Interviewer: How does a nanobody grip a helical surface where small nonpolar patches lie among charged side chains and exposed backbone? Our target is caspase recruitment domain-containing protein 18-like, from Percomorphaceae.

Its sequence is: MAEATLDKIRRDFVERSSKELINQLLDDLFADRILNEGEKDAILEENKSRVDKARCLLDSVKRKGNEASGKMIEHLQRRDPTLSSQLGL

The starting nanobody is: QVQLQESGGGLVQAGGSLRLSCAASGGTSSIRIMGWFRQAPGKEREFVAASNRNGALKYYADSVRGRFTISRDNAKNTVYLEMNSLKPEDTAVYYCAASELYLIEEFIRREELFWGQGTQVTVSS

Predicted structure:
């Protein structure tokens, strides 16, 4: 369910998310223990563009399952209500 | 099972105000969106307003924007609809609805909603 929501918002999230939001989400998901330090660092270091970082972040969280996906959505809603509204969240 | 109970409906003169409440019980931790629909006699049930869990994201039908305000009290698992500047065309049964889905368009299209029993609002001219 939350995984399916990530699929539905993927294109617009990737296009519209800011560098700052991506960093905030990575930090939040690290604090939740959904991502470990190595995974967070890989997303930042192995992806050069903001767009590729956003794709990798979302896809990595989705692969971790429905609970992880739900936590990302809730952090997104809290961190960036304007973008969340544009995404239909 | 999520259960929803509306209250606060009644008869009011045009230009008046009412406050609707909807208390949720059973399984409420999975609720992502709560809101209101209304149905006038002979018409389809239509979206009125919705709010996400933390209340930061609020959505309104164009016909009520600026007149109605949705709010939530998560400690009480309750959503409120403050209805001001009521018009005779606001006369309807108002239904509380809840969703475990995240997207507002899924809520508006009535996908997988839990429903209350409804409360009558009548606005006299």
């Amino acid at each position: 369910m939350a995984e399916a929501t990530l699929d539905k918002i993927r294109r617009d999230f990737v296009e519209r998310s800011s560098k700052e939001l991506i960093n905030q989400l990575l930090d939040d998901l690290f604090a939740d223990r959904i991502l470990n330090e190595g995974e967070k660092d890989a997303i930042l270091e192995e992806n050069k563009s903001r767009v590729d970082k956003a794709r990798c972040l979302l896809d990595s969280v989705k692969r971790k399952g429905n609970e992880a996906s739900g936590k990302m959505i809730e952090h997104l809603q809290r961190r960036d209500p304007t973008l969340s509204s544009q995404l239909g969240l | 099972q999520v259960q929803l109970q509306e209250s606060g409906g009644g008869l009011v003169q045009a230009g008046g105000s009412l406050r609707l409440s909807c208390a949720a019980s059973g399984g409420t931790s999975s609720i992502r969106i709560m809101g209101w629909f209304r149905q006038a006699p002979g018409k389809e049930r239509e979206f009125v307003a919705a709010s996400n869990r933390n209340g930061a994201l609020k959505y309104y039908a164009d016909s009520v924007r600026g007149r109605f305000t949705i709010s939530r009290d998560n400690a009480k698992n309750t959503v409120y609809l403050e209805m001001n500047s009521l018009k005779p065309e606001d006369t309807a049964v108002y239904y509380c609805a809840a969703s475990e889905l995240y997207l507002i368009e899924e809520f508006i299209r009535r996908e997988e909603l839990f429903w209350g029993q409804g409360t009558q609002v009548t606005v006299s001219s």

Designer: It has to match shape and charge together. Structures and outcomes here are computed rather than measured, with each effect drawn from a comparison of predicted interfaces. Numbering runs sequentially along each chain, not by an antibody scheme.

At the start, the binder's Arg32 in CDR1 and Arg53 in CDR2 form salt bridges with target Glu74. CDR2 also covers the target's C-terminal stretch, while CDR3 reaches both that end and the first helix.

Interviewer: Taking that as the parent sequence, is the binder improved by I104S?

Designer: It appears not; predicted binding is far worse. In CDR3, Ile104 rests against target Gly88, and their backbones share a hydrogen bond. The mutant has no reliable modelled placement. Serine could make the same backbone bond, so the nonpolar side chain probably helps hold it in position.

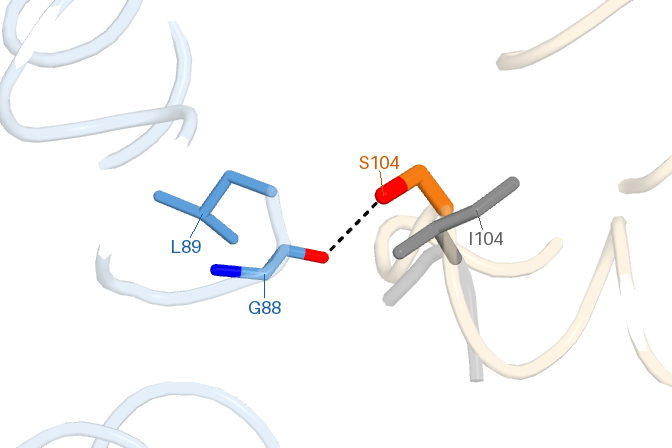
Binder change I104S beside target Gly88 and Leu89, with the old side chain gray, the new one orange and target residues blue. Dashes in these pictures mark polar contacts in a single prediction; the discussion ignores those that don't recur across predictions.

Interviewer: Is binding preserved in the L57Y mutant?

Designer: No, it's predicted to fall. Leu57 in CDR2 lies against target Gln77, Pro81, Ser84 and Ser85, whereas tyrosine meets Ser85, Gly88 and Leu89. Binder Leu103 gains contact with target Gly88, but Arg53 loses its salt bridge and Tyr59 its hold on target Leu89. The larger ring seems to displace its neighbours.

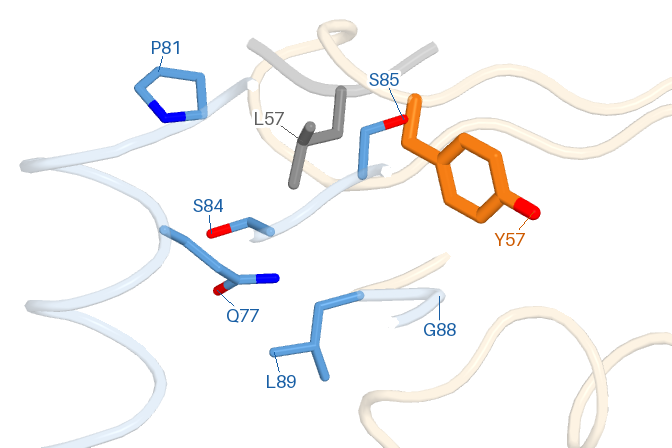
Binder change L57Y with target Gln77, Pro81, Ser85 and Leu89.

Interviewer: Is N54D/Y59D/L103V/I104L expected to enhance or reduce affinity?

Designer: It's expected to reduce it sharply. In the parent sequence, Asn54 grazes target Arg78, Tyr59 hydrogen-bonds to the backbone of target Leu89, Leu103 sits against target Thr5, Lys8 and Leu89, and Ile104 holds target Gly88. Adding acids while reshaping that packing leaves no dependable complex, and no single change can be blamed.

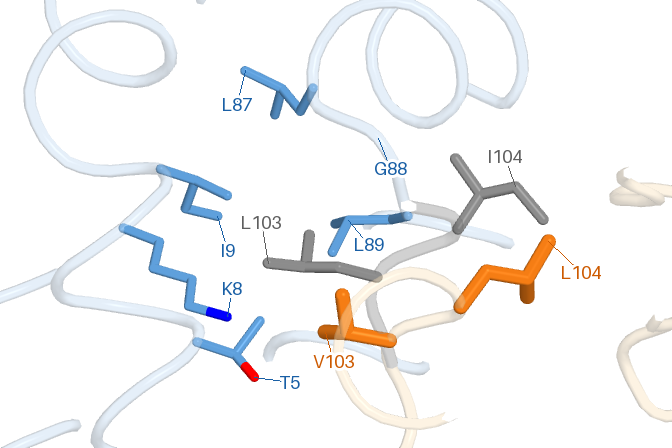
Binder changes L103V/I104L with target Thr5, Lys8, Gly88 and Leu89.

Interviewer: Does N52I/Y59Q/Y102F/E112D improve the binder?

Designer: Apparently not; modelled binding worsens greatly. Binder Asn52 originally brushes target Gln77, Tyr102 lies against target Ala2 and Ile73, and Glu112 has no steady partner. Losing the Tyr59 ring or Tyr102 hydroxyl might matter, but the mutant's placement is too uncertain to tell.

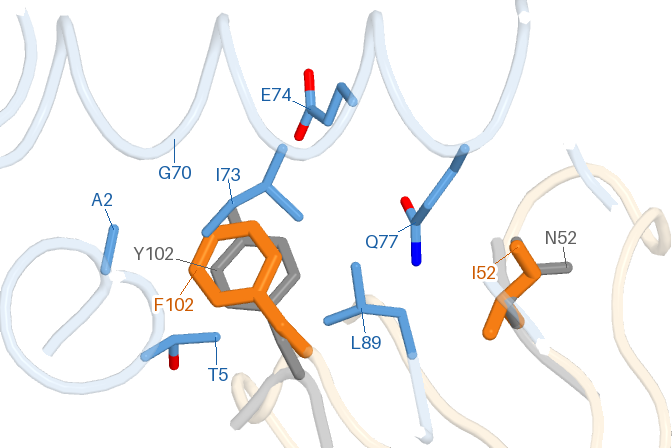
Binder changes N52I/Y102F, overlaid on the parent's pose, with target Ala2, Ile73, Glu74 and Gln77.

Interviewer: Does binding survive R53A/L57V/Y102L/I104E?

Designer: No, it's predicted to be much weaker, with no convincing bound arrangement. The changes remove the charge facing target Glu74, shorten the side chain by Pro81, take the ring off Ala2 and Ile73, and put an acid by Gly88. Their effects can't be separated here.

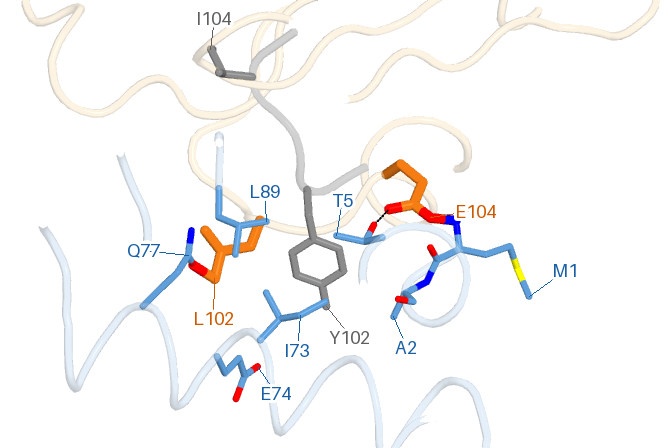
Binder changes Y102L/I104E with target Ala2, Thr5, Ile73 and Leu89.

Interviewer: Should L57V alone raise or lower affinity?

Designer: It's expected to raise it, and this mutant becomes the parent sequence. Valine keeps target Pro81 and Ser85 while giving up Gln77 and Ser84. Those losses don't explain a gain, but alongside the tyrosine result they suggest that a compact side chain fits best.

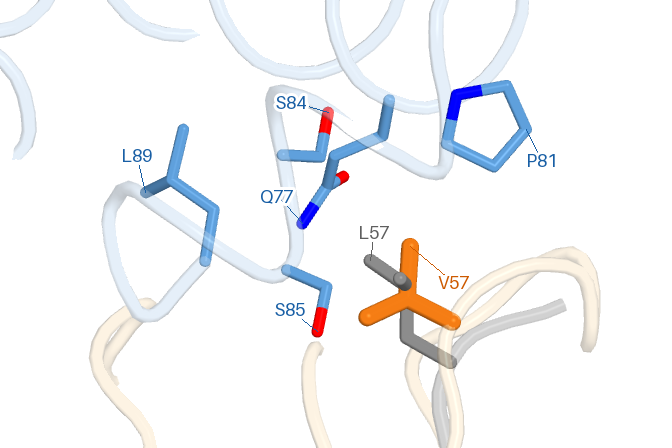
Binder change L57V with target Gln77, Pro81, Ser84 and Ser85.

Interviewer: Is that parent improved by R53K/N54L/Y102F/L103I?

Designer: It appears not; computed binding drops steeply, and no clear pose emerges. Lysine keeps the charge facing target Glu74, phenylalanine the ring by Ala2 and Ile73, and isoleucine the nonpolar bulk by Thr5 and Lys8. Binder Asn54 only skims target Gln77 and Arg78. Similar chemistry seems insufficient, though the responsible change is unknown.

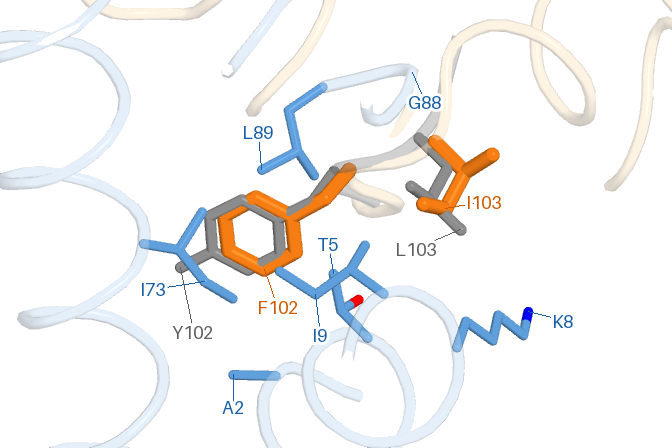
Binder changes Y102F/L103I with target Ala2, Thr5, Lys8 and Ile73.

Interviewer: Is binding preserved with Y102R?

Designer: No, the predicted loss is large. The binder's tyrosine covers target Ala2 and Ile73, and with arginine the nanobody can't be placed reliably. A flexible, charged chain is probably a poor substitute for a ring on that nonpolar patch.

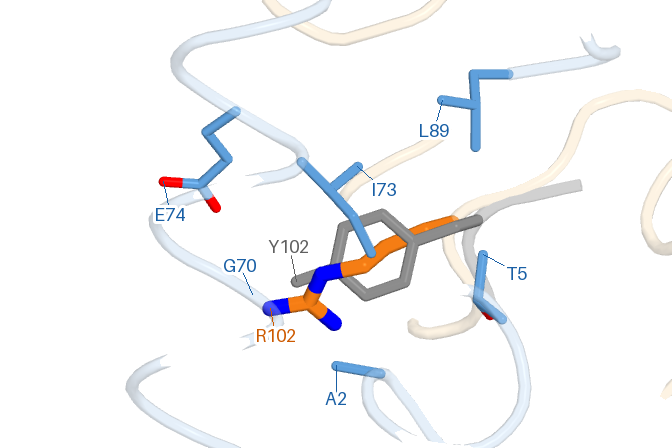
Binder change Y102R, overlaid on the parent's pose, with target Ala2, Gly70, Ile73 and Glu74.

Interviewer: Would L103F enhance or reduce affinity?

Designer: It's expected to reduce it greatly. Binder Leu103 fits against target Thr5 and Lys8, while the phenylalanine mutant has no trustworthy pose. Both residues are hydrophobic, so the ring's size or rigidity is the likely problem.

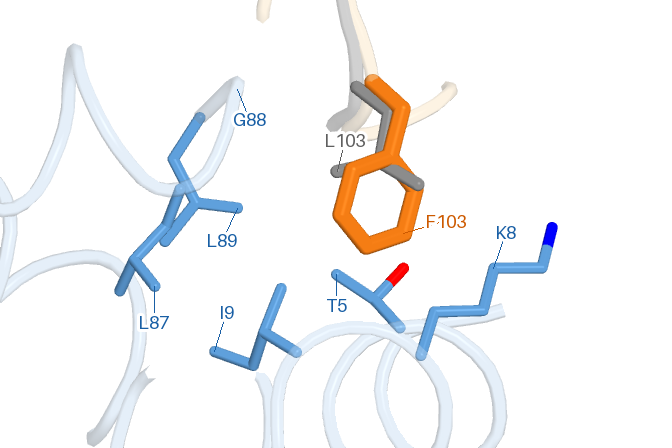
Binder change L103F, overlaid on the parent's pose, with target Thr5, Lys8 and Ile9.

Interviewer: Is the binder improved by N52K?

Designer: It appears not; predicted binding is far poorer. Asn52 in CDR2 touches target Gln77, whereas lysine reaches Leu89 and hydrogen-bonds to the Gly88 and Leu89 backbone. CDR3 gains some packing, but binder Arg53 loses its salt bridge, and Ala56 and Val57 leave target Pro81. The new bonds seem to come at the cost of seating CDR2.

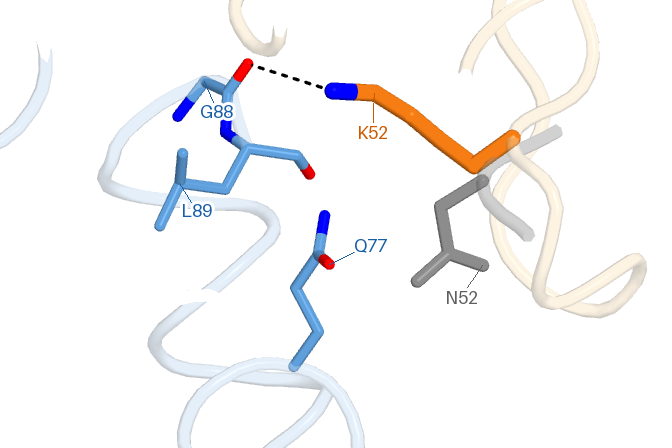
Binder change N52K with target Gln77, Gly88 and Leu89.

Interviewer: Does the A56L mutant preserve binding?

Designer: It's preserved and improved in the prediction, so A56L joins L57V in the parent sequence. Both alanine and leucine touch target Pro81, but leucine may cover its nonpolar ring more fully. Nearby, binder Asn54 gains a hydrogen bond to the backbone of target Gln77, while Asn52 stops resting on that residue.

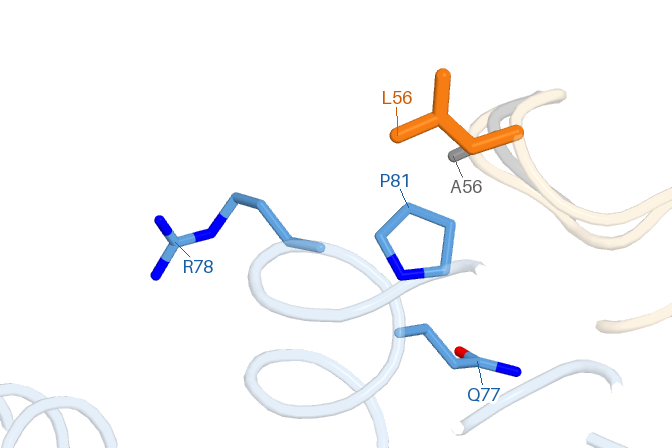
Binder change A56L with target Gln77, Arg78 and Pro81.

Interviewer: Is R32T/Y59H/L101G/E105K expected to enhance or reduce affinity?

Designer: It's expected to enhance it, and all four changes enter the parent sequence. His59 keeps tyrosine's hydrogen bond to the target's Leu89 backbone, but leans on Ser85 instead of Gly88 and Leu89. Binder Arg32 by now only grazes target Glu74, as does threonine. Gly101 gives up a faint touch on target Met1, and position 105 has no steady partner either way.

Binder Asn52 and Val57 regain target Gln77, Asn52 with a hydrogen bond, while Asn54 loses its bond there and Leu103 loses contact with target Leu89. The credit belongs to the whole set.

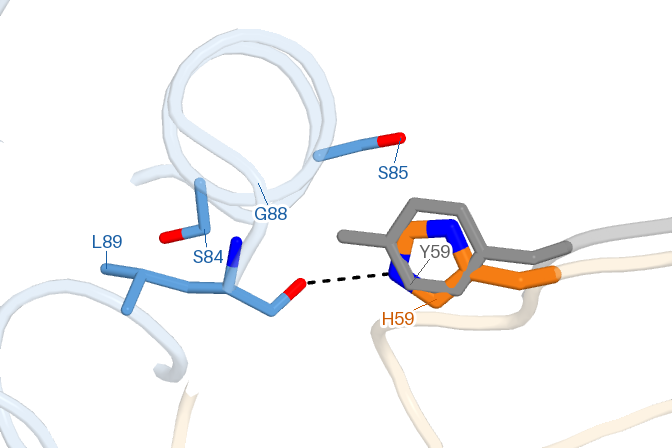
Binder change Y59H with target Ser84, Ser85, Gly88 and Leu89.

Interviewer: Does L56K/V57E/L103P/I104L improve on that?

Designer: Apparently not; modelled binding is far worse, with no well-defined complex. Charges replace the nonpolar pair on target Pro81, proline restricts the loop facing Thr5 and Lys8, and the side chain beside Gly88 changes shape. Any of these could contribute.

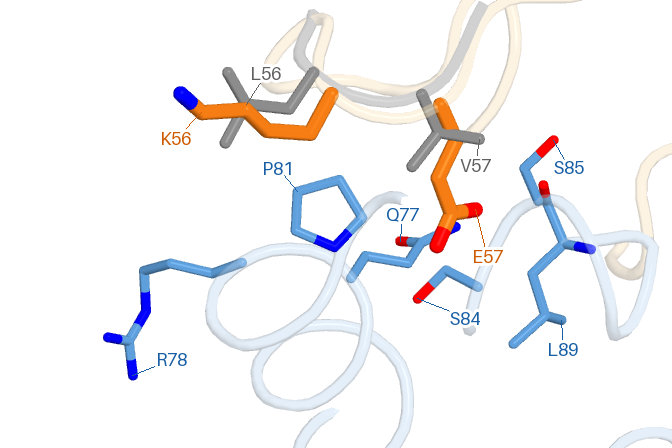
Binder changes L56K/V57E, overlaid on the parent's pose, with target Gln77, Pro81 and Ser85.

Interviewer: Is binding maintained with L103R?

Designer: No, it's predicted to weaken. Arginine lies against target Thr5 and Lys8 as leucine does, but brings a positive charge close to that lysine. Repulsion is the likely cost.

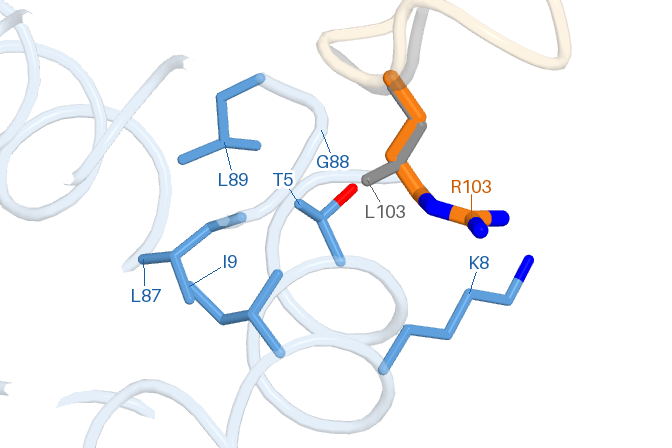
Binder change L103R with target Thr5, Lys8 and Ile9.

Interviewer: Which way should L56A/Y102L/K105L/E106D move affinity?

Designer: It's expected to fall a long way. In this parent, Tyr102 touches target Ala2, Gly70, Ile73 and Glu74, hydrogen-bonding to the last; leucine meets only Ala2, Thr5 and Ile73. Binder Glu106 forms a salt bridge with target Lys8, which the shorter aspartate loses. Ala56 still touches target Pro81 but undoes an earlier gain, and position 105 remains without a partner. The loss may well be shared.

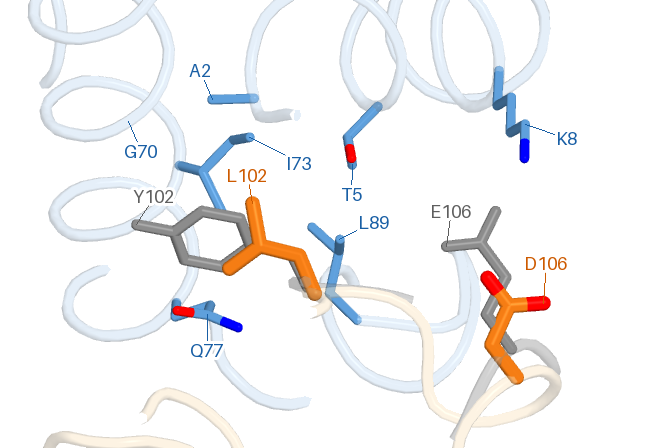
Binder changes Y102L/E106D with target Ala2, Lys8, Gly70 and Ile73.

Interviewer: Is the binder improved by I104L alone?

Designer: It appears not; computed binding worsens. Leucine keeps the backbone hydrogen bond with target Gly88 but loses isoleucine's packing there. Branching close to the backbone probably suits this spot.

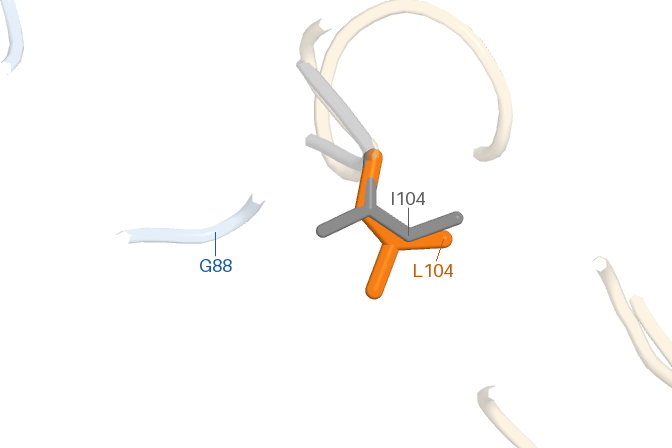
Binder change I104L with target Gly88.

Interviewer: Is binding preserved in the R53E mutant?

Designer: No, it's predicted to decline. Binder Arg53 lies along target Glu74 and pairs with its charge, whereas glutamate sets acid beside acid. Binder Tyr102 also loses target Gly70 and Glu74, hydrogen bond included, suggesting that the repulsion disturbs CDR3 too.

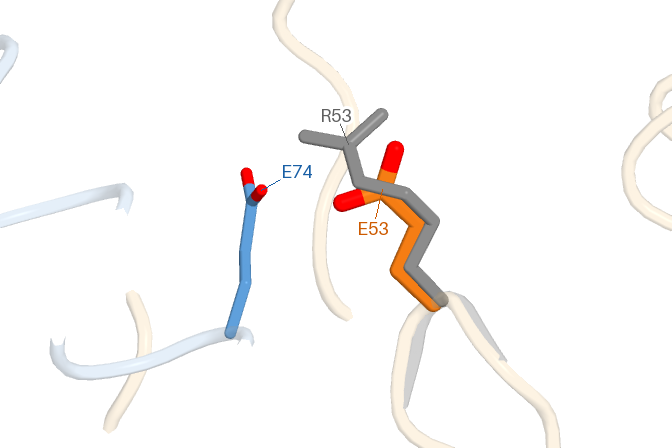
Binder change R53E with target Glu74.

Interviewer: Which design comes out best overall?

Designer: The one carrying R32T/A56L/L57V/Y59H/L101G/E105K. Its interface is confidently modelled, and it's predicted to bind far better than the start.

Its sequence is: QVQLQESGGGLVQAGGSLRLSCAASGGTSSITIMGWFRQAPGKEREFVAASNRNGLVKHYADSVRGRFTISRDNAKNTVYLEMNSLKPEDTAVYYCAASEGYLIKEFIRREELFWGQGTQVTVSS

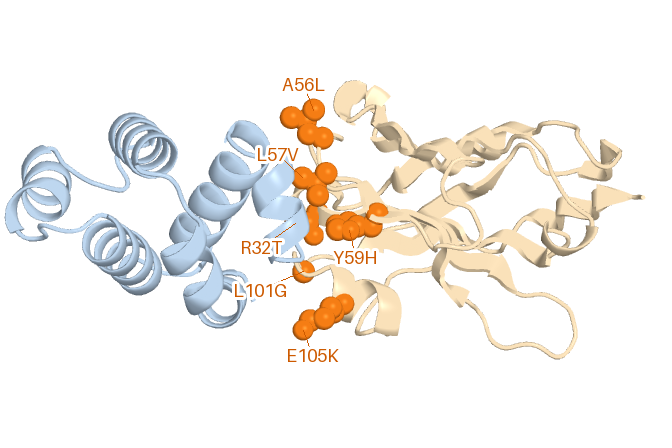
The whole final complex, with the target pale blue, the binder pale orange and side chains that differ from the start as orange spheres.

Interviewer: So what does this target want from a binder?

Designer: In CDR2, the predictions favor positive Arg53 opposite target Glu74, and nonpolar Leu56 and compact Val57 over target Pro81. Small, polar Asn52 hydrogen-bonds to target Gln77, and His59 to the backbone of target Leu89, though histidine's own benefit isn't isolated.

In CDR3, they favor aromatic Tyr102 across target Ala2, Ile73 and Glu74, medium-sized aliphatic Leu103 against target Thr5 and Lys8, and beta-branched Ile104 at target Gly88. Glu106 supplies an acid long enough to reach target Lys8, although it is only varied alongside other changes.

They argue against like charges beside target Glu74 or Lys8, large rings at binder positions 57 or 103, long basic side chains at 52 or 102, and shrinking or rebranching Ile104.